Biochemist: How does a binder grip a surface where arginines and histidines lie among hydrophobic side chains? Our target is a BrnT family toxin from the Terrabacteria group, and the binder is a 93-residue minibinder.

Target: MLYIEELIWDERNIEHIAMHTISRDEVEEVCYSEPLVRRARNELLAVYGQTESGRYLMVFLARRGRGIYYPVTARNMVDSERKAYHRAKGR

Starting binder: RRAAERLAEFASHPLVRAVAEASPEMAEALAELFEKGFDRPPPGVSLEEFREEALEKLREQERERRPGATPRERLYRVEDAFLEAIAELEERQ

Folding the sequences together gives this model.
């Protein structure tokens, strides 16, 4: 389980995800709801989960410190990611 | 390789150039992206392989860009392209 103590938000990352029609609240819902986590690098994670409304999102998080992450961007999952997500979740 | 050399390899791409030419602020933001290493390949991936994937993702982002996009929106699409390339190549390993 990914341990997140804090997500760092500023005008930039809020604007970036809004370009993809995704809100800060939706990213938080995904990040705090037992997401599927993949490491793309030591400092960069790809996080997969569903919002409370059922949207399937992927979020890139950049590590800023122990338990501290900066959401860089977010988007809807593509079909293959949704299938892999469901397989990993046993659904 | 130095960050400046890596940035130069992408400087002719229309999306990257549009961001770099928009203002000194946008050029600095682009350079910071490269200094943070988003342009560096994952372990086990050659620089040439990463460059090819990053250019493909940049092409995809430019096709999806809406008319009238601001320089900052273009910067976000450049950032998306590199992150997608990193994720794609990491998955292939």
């Amino acid at each position: 389980m990914l341990y997140i103590e804090e997500l760092i938000w500023d005008e930039r990352n809020i604007e970036h995800i809004a370009m993809h029609t995704i809100s800060r609240d939706e990213v938080e819902e995904v990040c705090y709801s037992e997401p599927l986590v993949r490491r793309a690098r030591n400092e960069l994670l790809a996080v997969y989960g569903q919002t409370e409304s059922g949207r399937y999102l992927m979020v890139f998080l950049a590590r800023r410190g122990r338990g501290i992450y900066y959401p860089v961007t977010a988007r809807n999952m593509v079909d293959s990611e949704r299938k892999a997500y469901h397989r990993a979740k046993g659904r | 390789r130095r960050a400046a050399e890596r940035l130069a390899e992408f400087a002719s791409h229309p999306l990257v150039r549009a961001v770099a030419e928009a203002s000194p602020e946008m050029a600095e933001a682009l350079a910071e992206l490269f200094e943070k290493g988003f342009d560096r390949p994952p372990p086990g991936v050659s620089l040439e392989e990463f460059r090819e994937e990053a250019l493909e993702k940049l092409r995809e982002q430019e096709r999806e860009r809406r008319p009238g996009a601001t320089p900052r929106e273009r910067l976000y699409r450049v950032e998306d392209a590199f992150l997608e390339a990193i994720a794609e190549l990491e998955e292939r390993q």

Structural biologist: It has to cover the nonpolar parts while finding partners for the polar groups it buries. All structures and effects here come from computational prediction, and none is confirmed by experiment. Each variant is compared with the parent sequence, meaning the best design so far.

Biochemist: What does E73→L/E79→P do in the binder's fifth helix?

Structural biologist: It is expected to reduce affinity sharply, so the parent sequence stays. E73 rests against target M19, while E79 forms a salt bridge with target R12 and touches H16 and V72. The variant has no reliable binding pose. Proline may disrupt the helix, though its effect is not isolated.

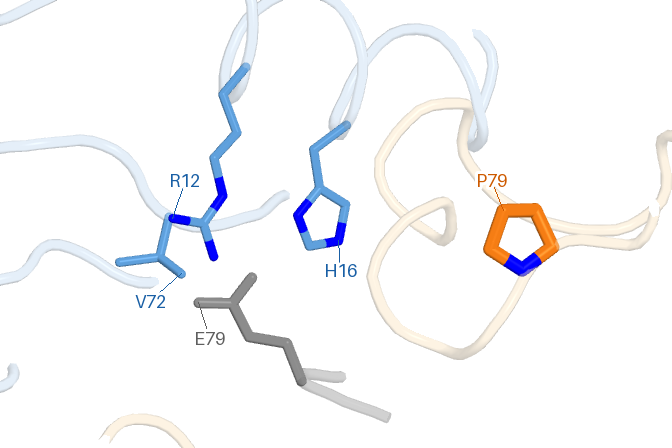
E79→P on the parent pose, with the old side chain gray, the new one orange and target R12, H16 and V72 blue. Each close-up shows one of several predicted models, with close polar atoms joined by dashes; the discussion ignores those that don't recur across predictions.

Biochemist: And P41→R/P43→E, in a binder loop?

Structural biologist: This pair is expected to enhance affinity and is carried forward. Where P41 only grazes target R41, the new arginine makes a backbone hydrogen bond to it, and E43 brushes the same residue. Binder R40 trades its own bond to target R41 for packing against L44. Removing the prolines may let the loop settle differently.

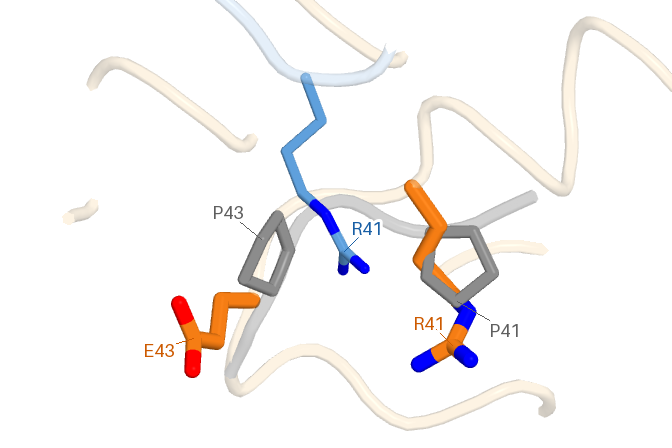
P41→R/P43→E beside target R41.

Biochemist: What about P42→F/Y76→F/L83→K?

Structural biologist: Predicted affinity falls steeply, and the variant is dropped. In the parent sequence, P42 has little contact, but Y76 hydrogen-bonds to target E15 and the R12 backbone, and L83 sits against target L44, F60 and V72. No dependable pose emerges; losing the hydroxyl or putting charge on that hydrophobic patch could each be costly.

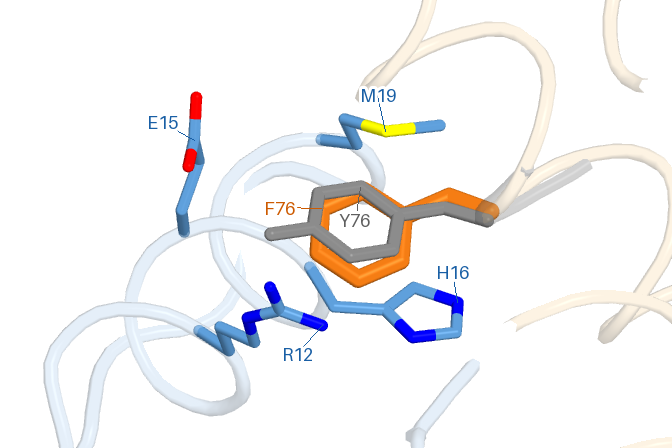
Y76→F on the parent pose, with target R12, E15, H16 and M19.

Biochemist: How does E25→D/E73→R/D80→E fare?

Structural biologist: It is expected to reduce affinity greatly and is not kept. Binder E25 has no steady contact and E73 touches target M19, whereas D80 hydrogen-bonds to target H16, H20 and T73. Glutamate may be too long for that network, but the variant's placement is too uncertain to tell.

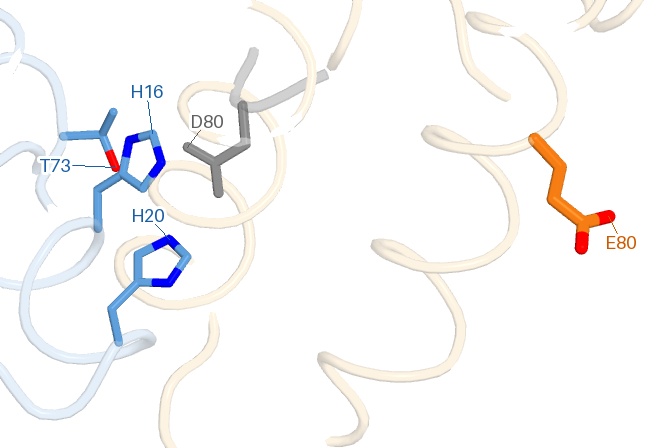
D80→E on the parent pose, near target H16, H20 and T73.

Biochemist: Suppose we take D39→W/E73→W/R77→M.

Structural biologist: A large loss of affinity is predicted, with no trustworthy pose, so the parent sequence stands. D39 skims target R41 and N42, while E73 and, faintly, R77 meet target M19. These modest contacts do not explain so large a change.

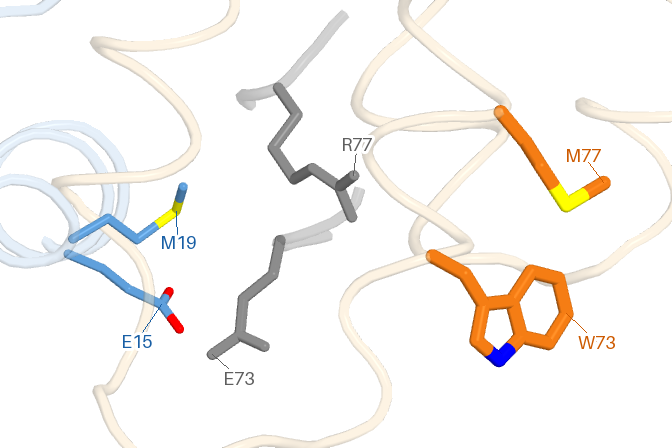
E73→W/R77→M on the parent pose, beside target E15 and M19.

Biochemist: What happens with K57→Q/E84→D/E90→Q?

Structural biologist: Together they are expected to enhance affinity, and all enter the parent sequence. Position 57 makes no steady contact, and D84 preserves the salt bridge to target R75. Q90 still touches target A40 and adds a hydrogen bond to the R39 backbone. An amide can donate to a backbone carbonyl, unlike a carboxylate, which may contribute.

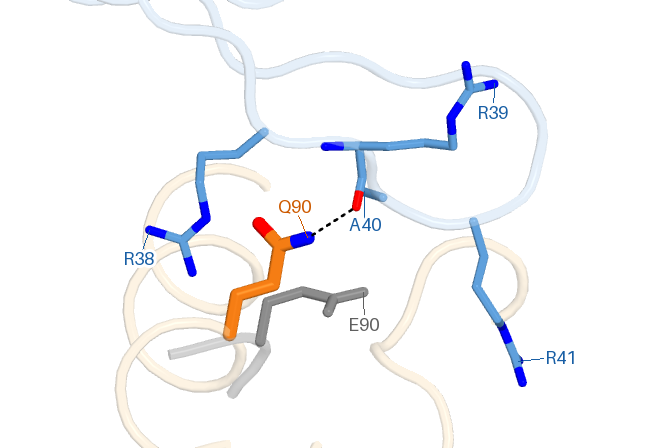
E90→Q with target R38, R39, A40 and R41.

Biochemist: And F38→Q/R40→Y/Q90→E?

Structural biologist: That is expected to reduce affinity, so it is set aside. Y40 retains contact with target L44, adding packing against N42 and a bond between its backbone and that of target R41. However, Q38 loses a faint contact, and E90 exchanges the target R39 bond and A40 contact for packing against R38. The losses may outweigh the gains.

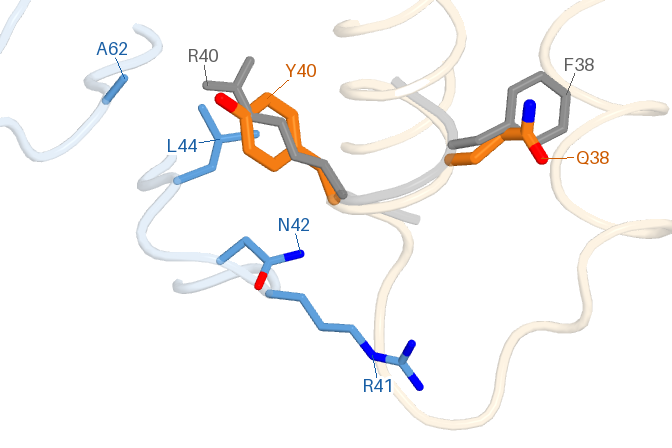
F38→Q/R40→Y with target R41, N42, L44 and A62.

Biochemist: What follows from D39→E/E79→Q/D80→Q?

Structural biologist: Modelled affinity drops heavily, and nothing is retained. In the parent sequence, D39 makes a backbone hydrogen bond to target N42, and E79 and D80 both hydrogen-bond to target H16. The variant cannot be placed reliably, but the target's histidines may prefer carboxylates to neutral amides.

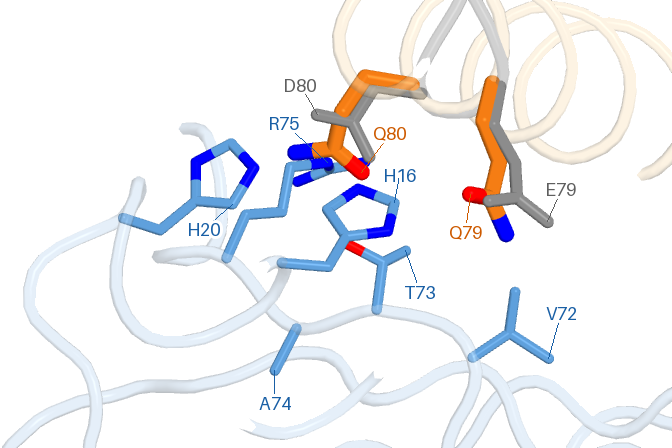
E79→Q/D80→Q on the parent pose, near target H16, H20, V72 and T73.

Biochemist: How about Y76→S/Q90→K/E91→S?

Structural biologist: It is expected to reduce affinity severely and is discarded, with no clear pose. Serine probably cannot span the target E15, H16 and M19 surface that Y76 covers. Lysine also replaces the amide bonded to target R39, bringing positive charge near arginines. The original E91 only brushes target R38 and S80.

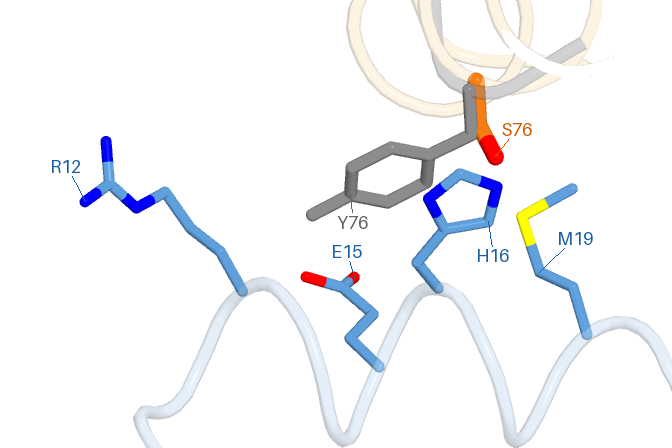
Y76→S on the parent pose, facing target R12, E15, H16 and M19.

Biochemist: And Y76→L/R77→S/L83→E?

Structural biologist: Much weaker binding is predicted, leaving the parent sequence unchanged. Leucine lacks the Y76 hydroxyl, serine shortens a side chain resting on target M19, and E83 would face the nonpolar target L44, F60 and V72. Without a credible pose, each remains a possible cause.

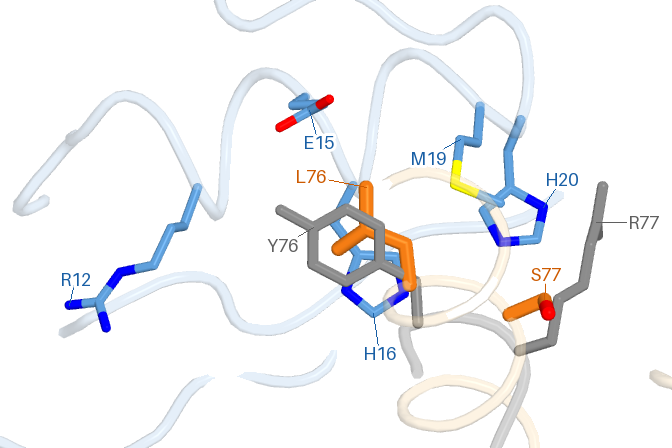
Y76→L/R77→S on the parent pose, with target R12, E15, H16, M19 and H20.

Biochemist: What does R41→A/E43→P do to the binder loop?

Structural biologist: The pair is expected to reduce affinity, so binder R41 and E43 stay. A41 loses the backbone hydrogen bond to target R41 and hardly reaches it, while P43 packs there as E43 does. Removing a close pairing of positive charges apparently does not compensate, perhaps because loop shape matters more.

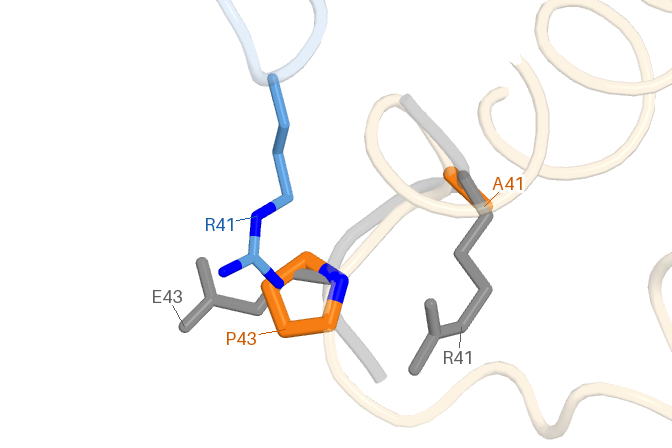
R41→A/E43→P beside target R41.

Biochemist: What about E73→K/Y76→F/R77→Y?

Structural biologist: Computed affinity is far lower, and the variant is rejected. All three original side chains lie against target M19, and the replacements yield no convincing pose. Phenylalanine again removes the Y76 hydroxyl, suggesting that the ring alone is insufficient, although other mutations accompany it both times.

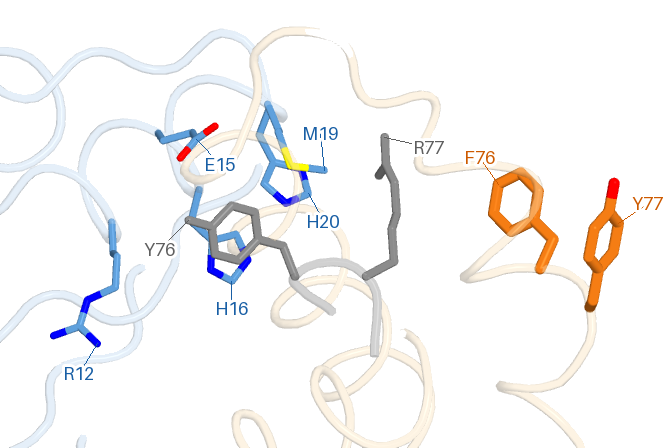
Y76→F/R77→Y on the parent pose, near target R12, E15, H16, M19 and H20.

Biochemist: How does Y76→L/D80→S/I86→Y compare?

Structural biologist: It is expected to reduce affinity markedly and goes no further. Besides the loss of tyrosine's polar tip at 76, serine may be too short to link target H16, H20 and T73 as D80 does. Y86 adds bulk where I86 meets target L44. The new contacts cannot be assigned with confidence.

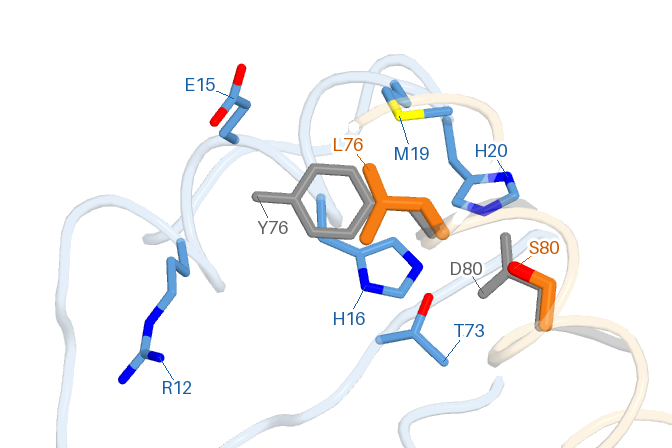
Y76→L/D80→S on the parent pose, with target E15, H16, H20 and T73.

Biochemist: And R40→F/Y76→R/I86→L?

Structural biologist: Predicted affinity declines greatly, so the parent sequence holds. The binder shifts: R76 lies against the like-charged target R12, without tyrosine's hydrogen bonds. F40 and L86 leave target L44, touching N42 and grazing F60 respectively. Binder E79 and D80 gain salt bridges to target R12, but these apparently cannot replace the original fit.

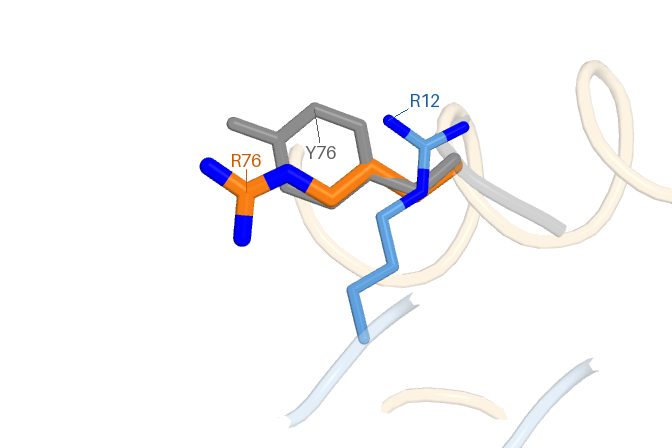
Y76→R beside target R12, with the old binder laid onto the new pose.

Biochemist: What is the effect of Y76→T/L83→I?

Structural biologist: These mutations are expected to reduce affinity strongly, and neither is kept. Threonine lacks the ring covering target H16 and M19, and isoleucine changes the shape offered to target L44, F60 and V72. Both are beta-branched, which helices tend to disfavor. No reliable pose separates these explanations.

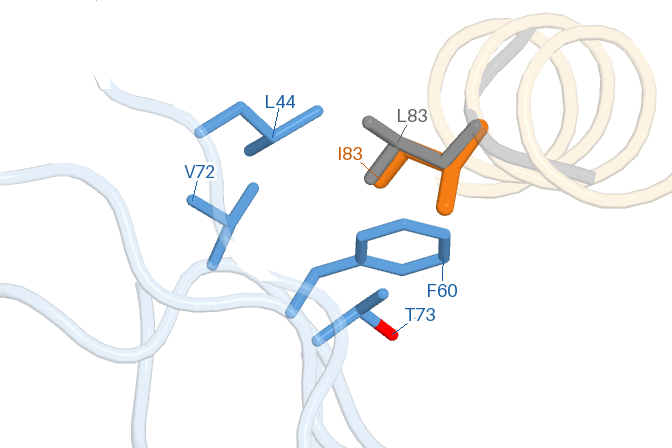
L83→I on the parent pose, with target L44, F60, V72 and T73.

Biochemist: Suppose we take D39→Y/R41→W/E79→L.

Structural biologist: The prediction is a major loss of affinity, so the variant is left behind. Its pose is unresolved. Bulky rings might disturb the backbone bonds to target N42 and R41, and leucine cannot reproduce the E79 hydrogen bond to target H16.

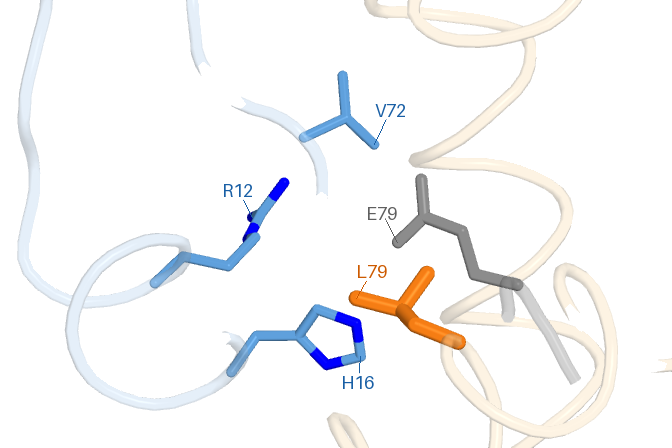
E79→L with target R12, H16 and V72.

Biochemist: And L33→I/E73→Q/E88→R?

Structural biologist: This variant is expected to enhance affinity and becomes the parent sequence. Position 33 has no steady contact, and Q73 maintains packing against target M19. Unlike E88, R88 engages the target, forming a salt bridge with E81 despite nearby R75. Binder E91 gains a hydrogen bond to target S80, while I86 and Q90 lose some packing. The added polar contacts plausibly help, though no mutation is isolated.

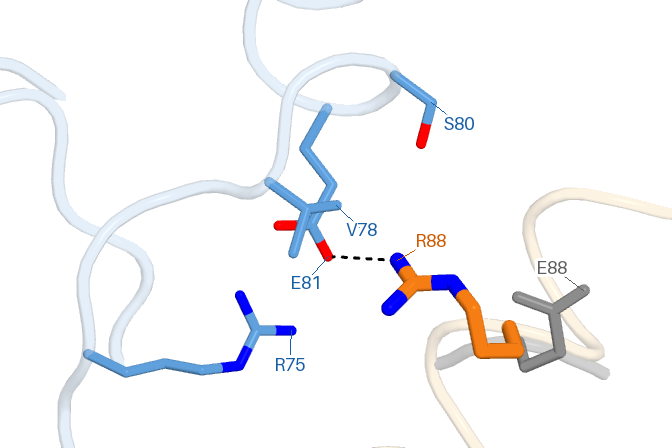
E88→R with target R75, V78, S80 and E81.

Biochemist: Which design comes out best overall?

Structural biologist: That one, with predicted affinity far above the start and a confidently modelled interface. It carries L33→I/P41→R/P43→E/K57→Q/E73→Q/E84→D/E88→R/E90→Q.

Final binder: RRAAERLAEFASHPLVRAVAEASPEMAEALAEIFEKGFDRRPEGVSLEEFREEALEQLREQERERRPGATPRQRLYRVEDAFLDAIARLQERQ

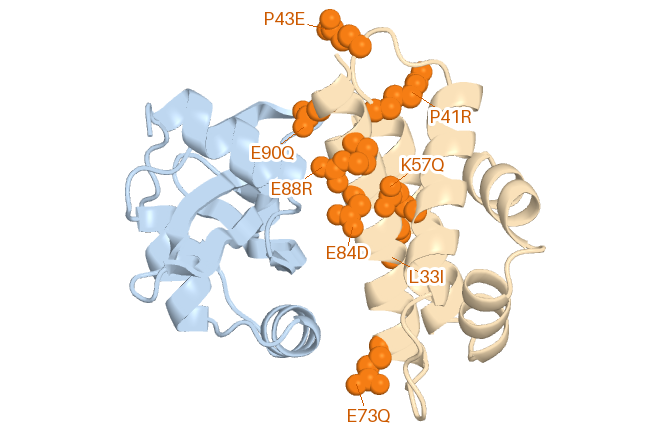
The final complex, with the target pale blue, the binder pale orange and side chains that differ from the start as orange spheres.

Biochemist: So what does this target want from a binder?

Structural biologist: The predictions favor a helix presenting tyrosine at 76 to target R12, E15, H16 and M19, glutamate at 79 beside H16 and V72, aspartate at 80 to H16, H20 and T73, and leucine at 83 to the L44, F60 and V72 patch.

Around that core, they favor an acid at 84 for target R75, arginine at 88 for target E81, an amide at 90 for the target R39 backbone, and a loop whose backbone can bond to target R41, without prolines at 41 and 43. They disfavor replacing Y76, resizing or neutralizing D80, putting charge at 83, and placing proline in the binding helix. Since every variant combines mutations, each single-position preference remains an inference.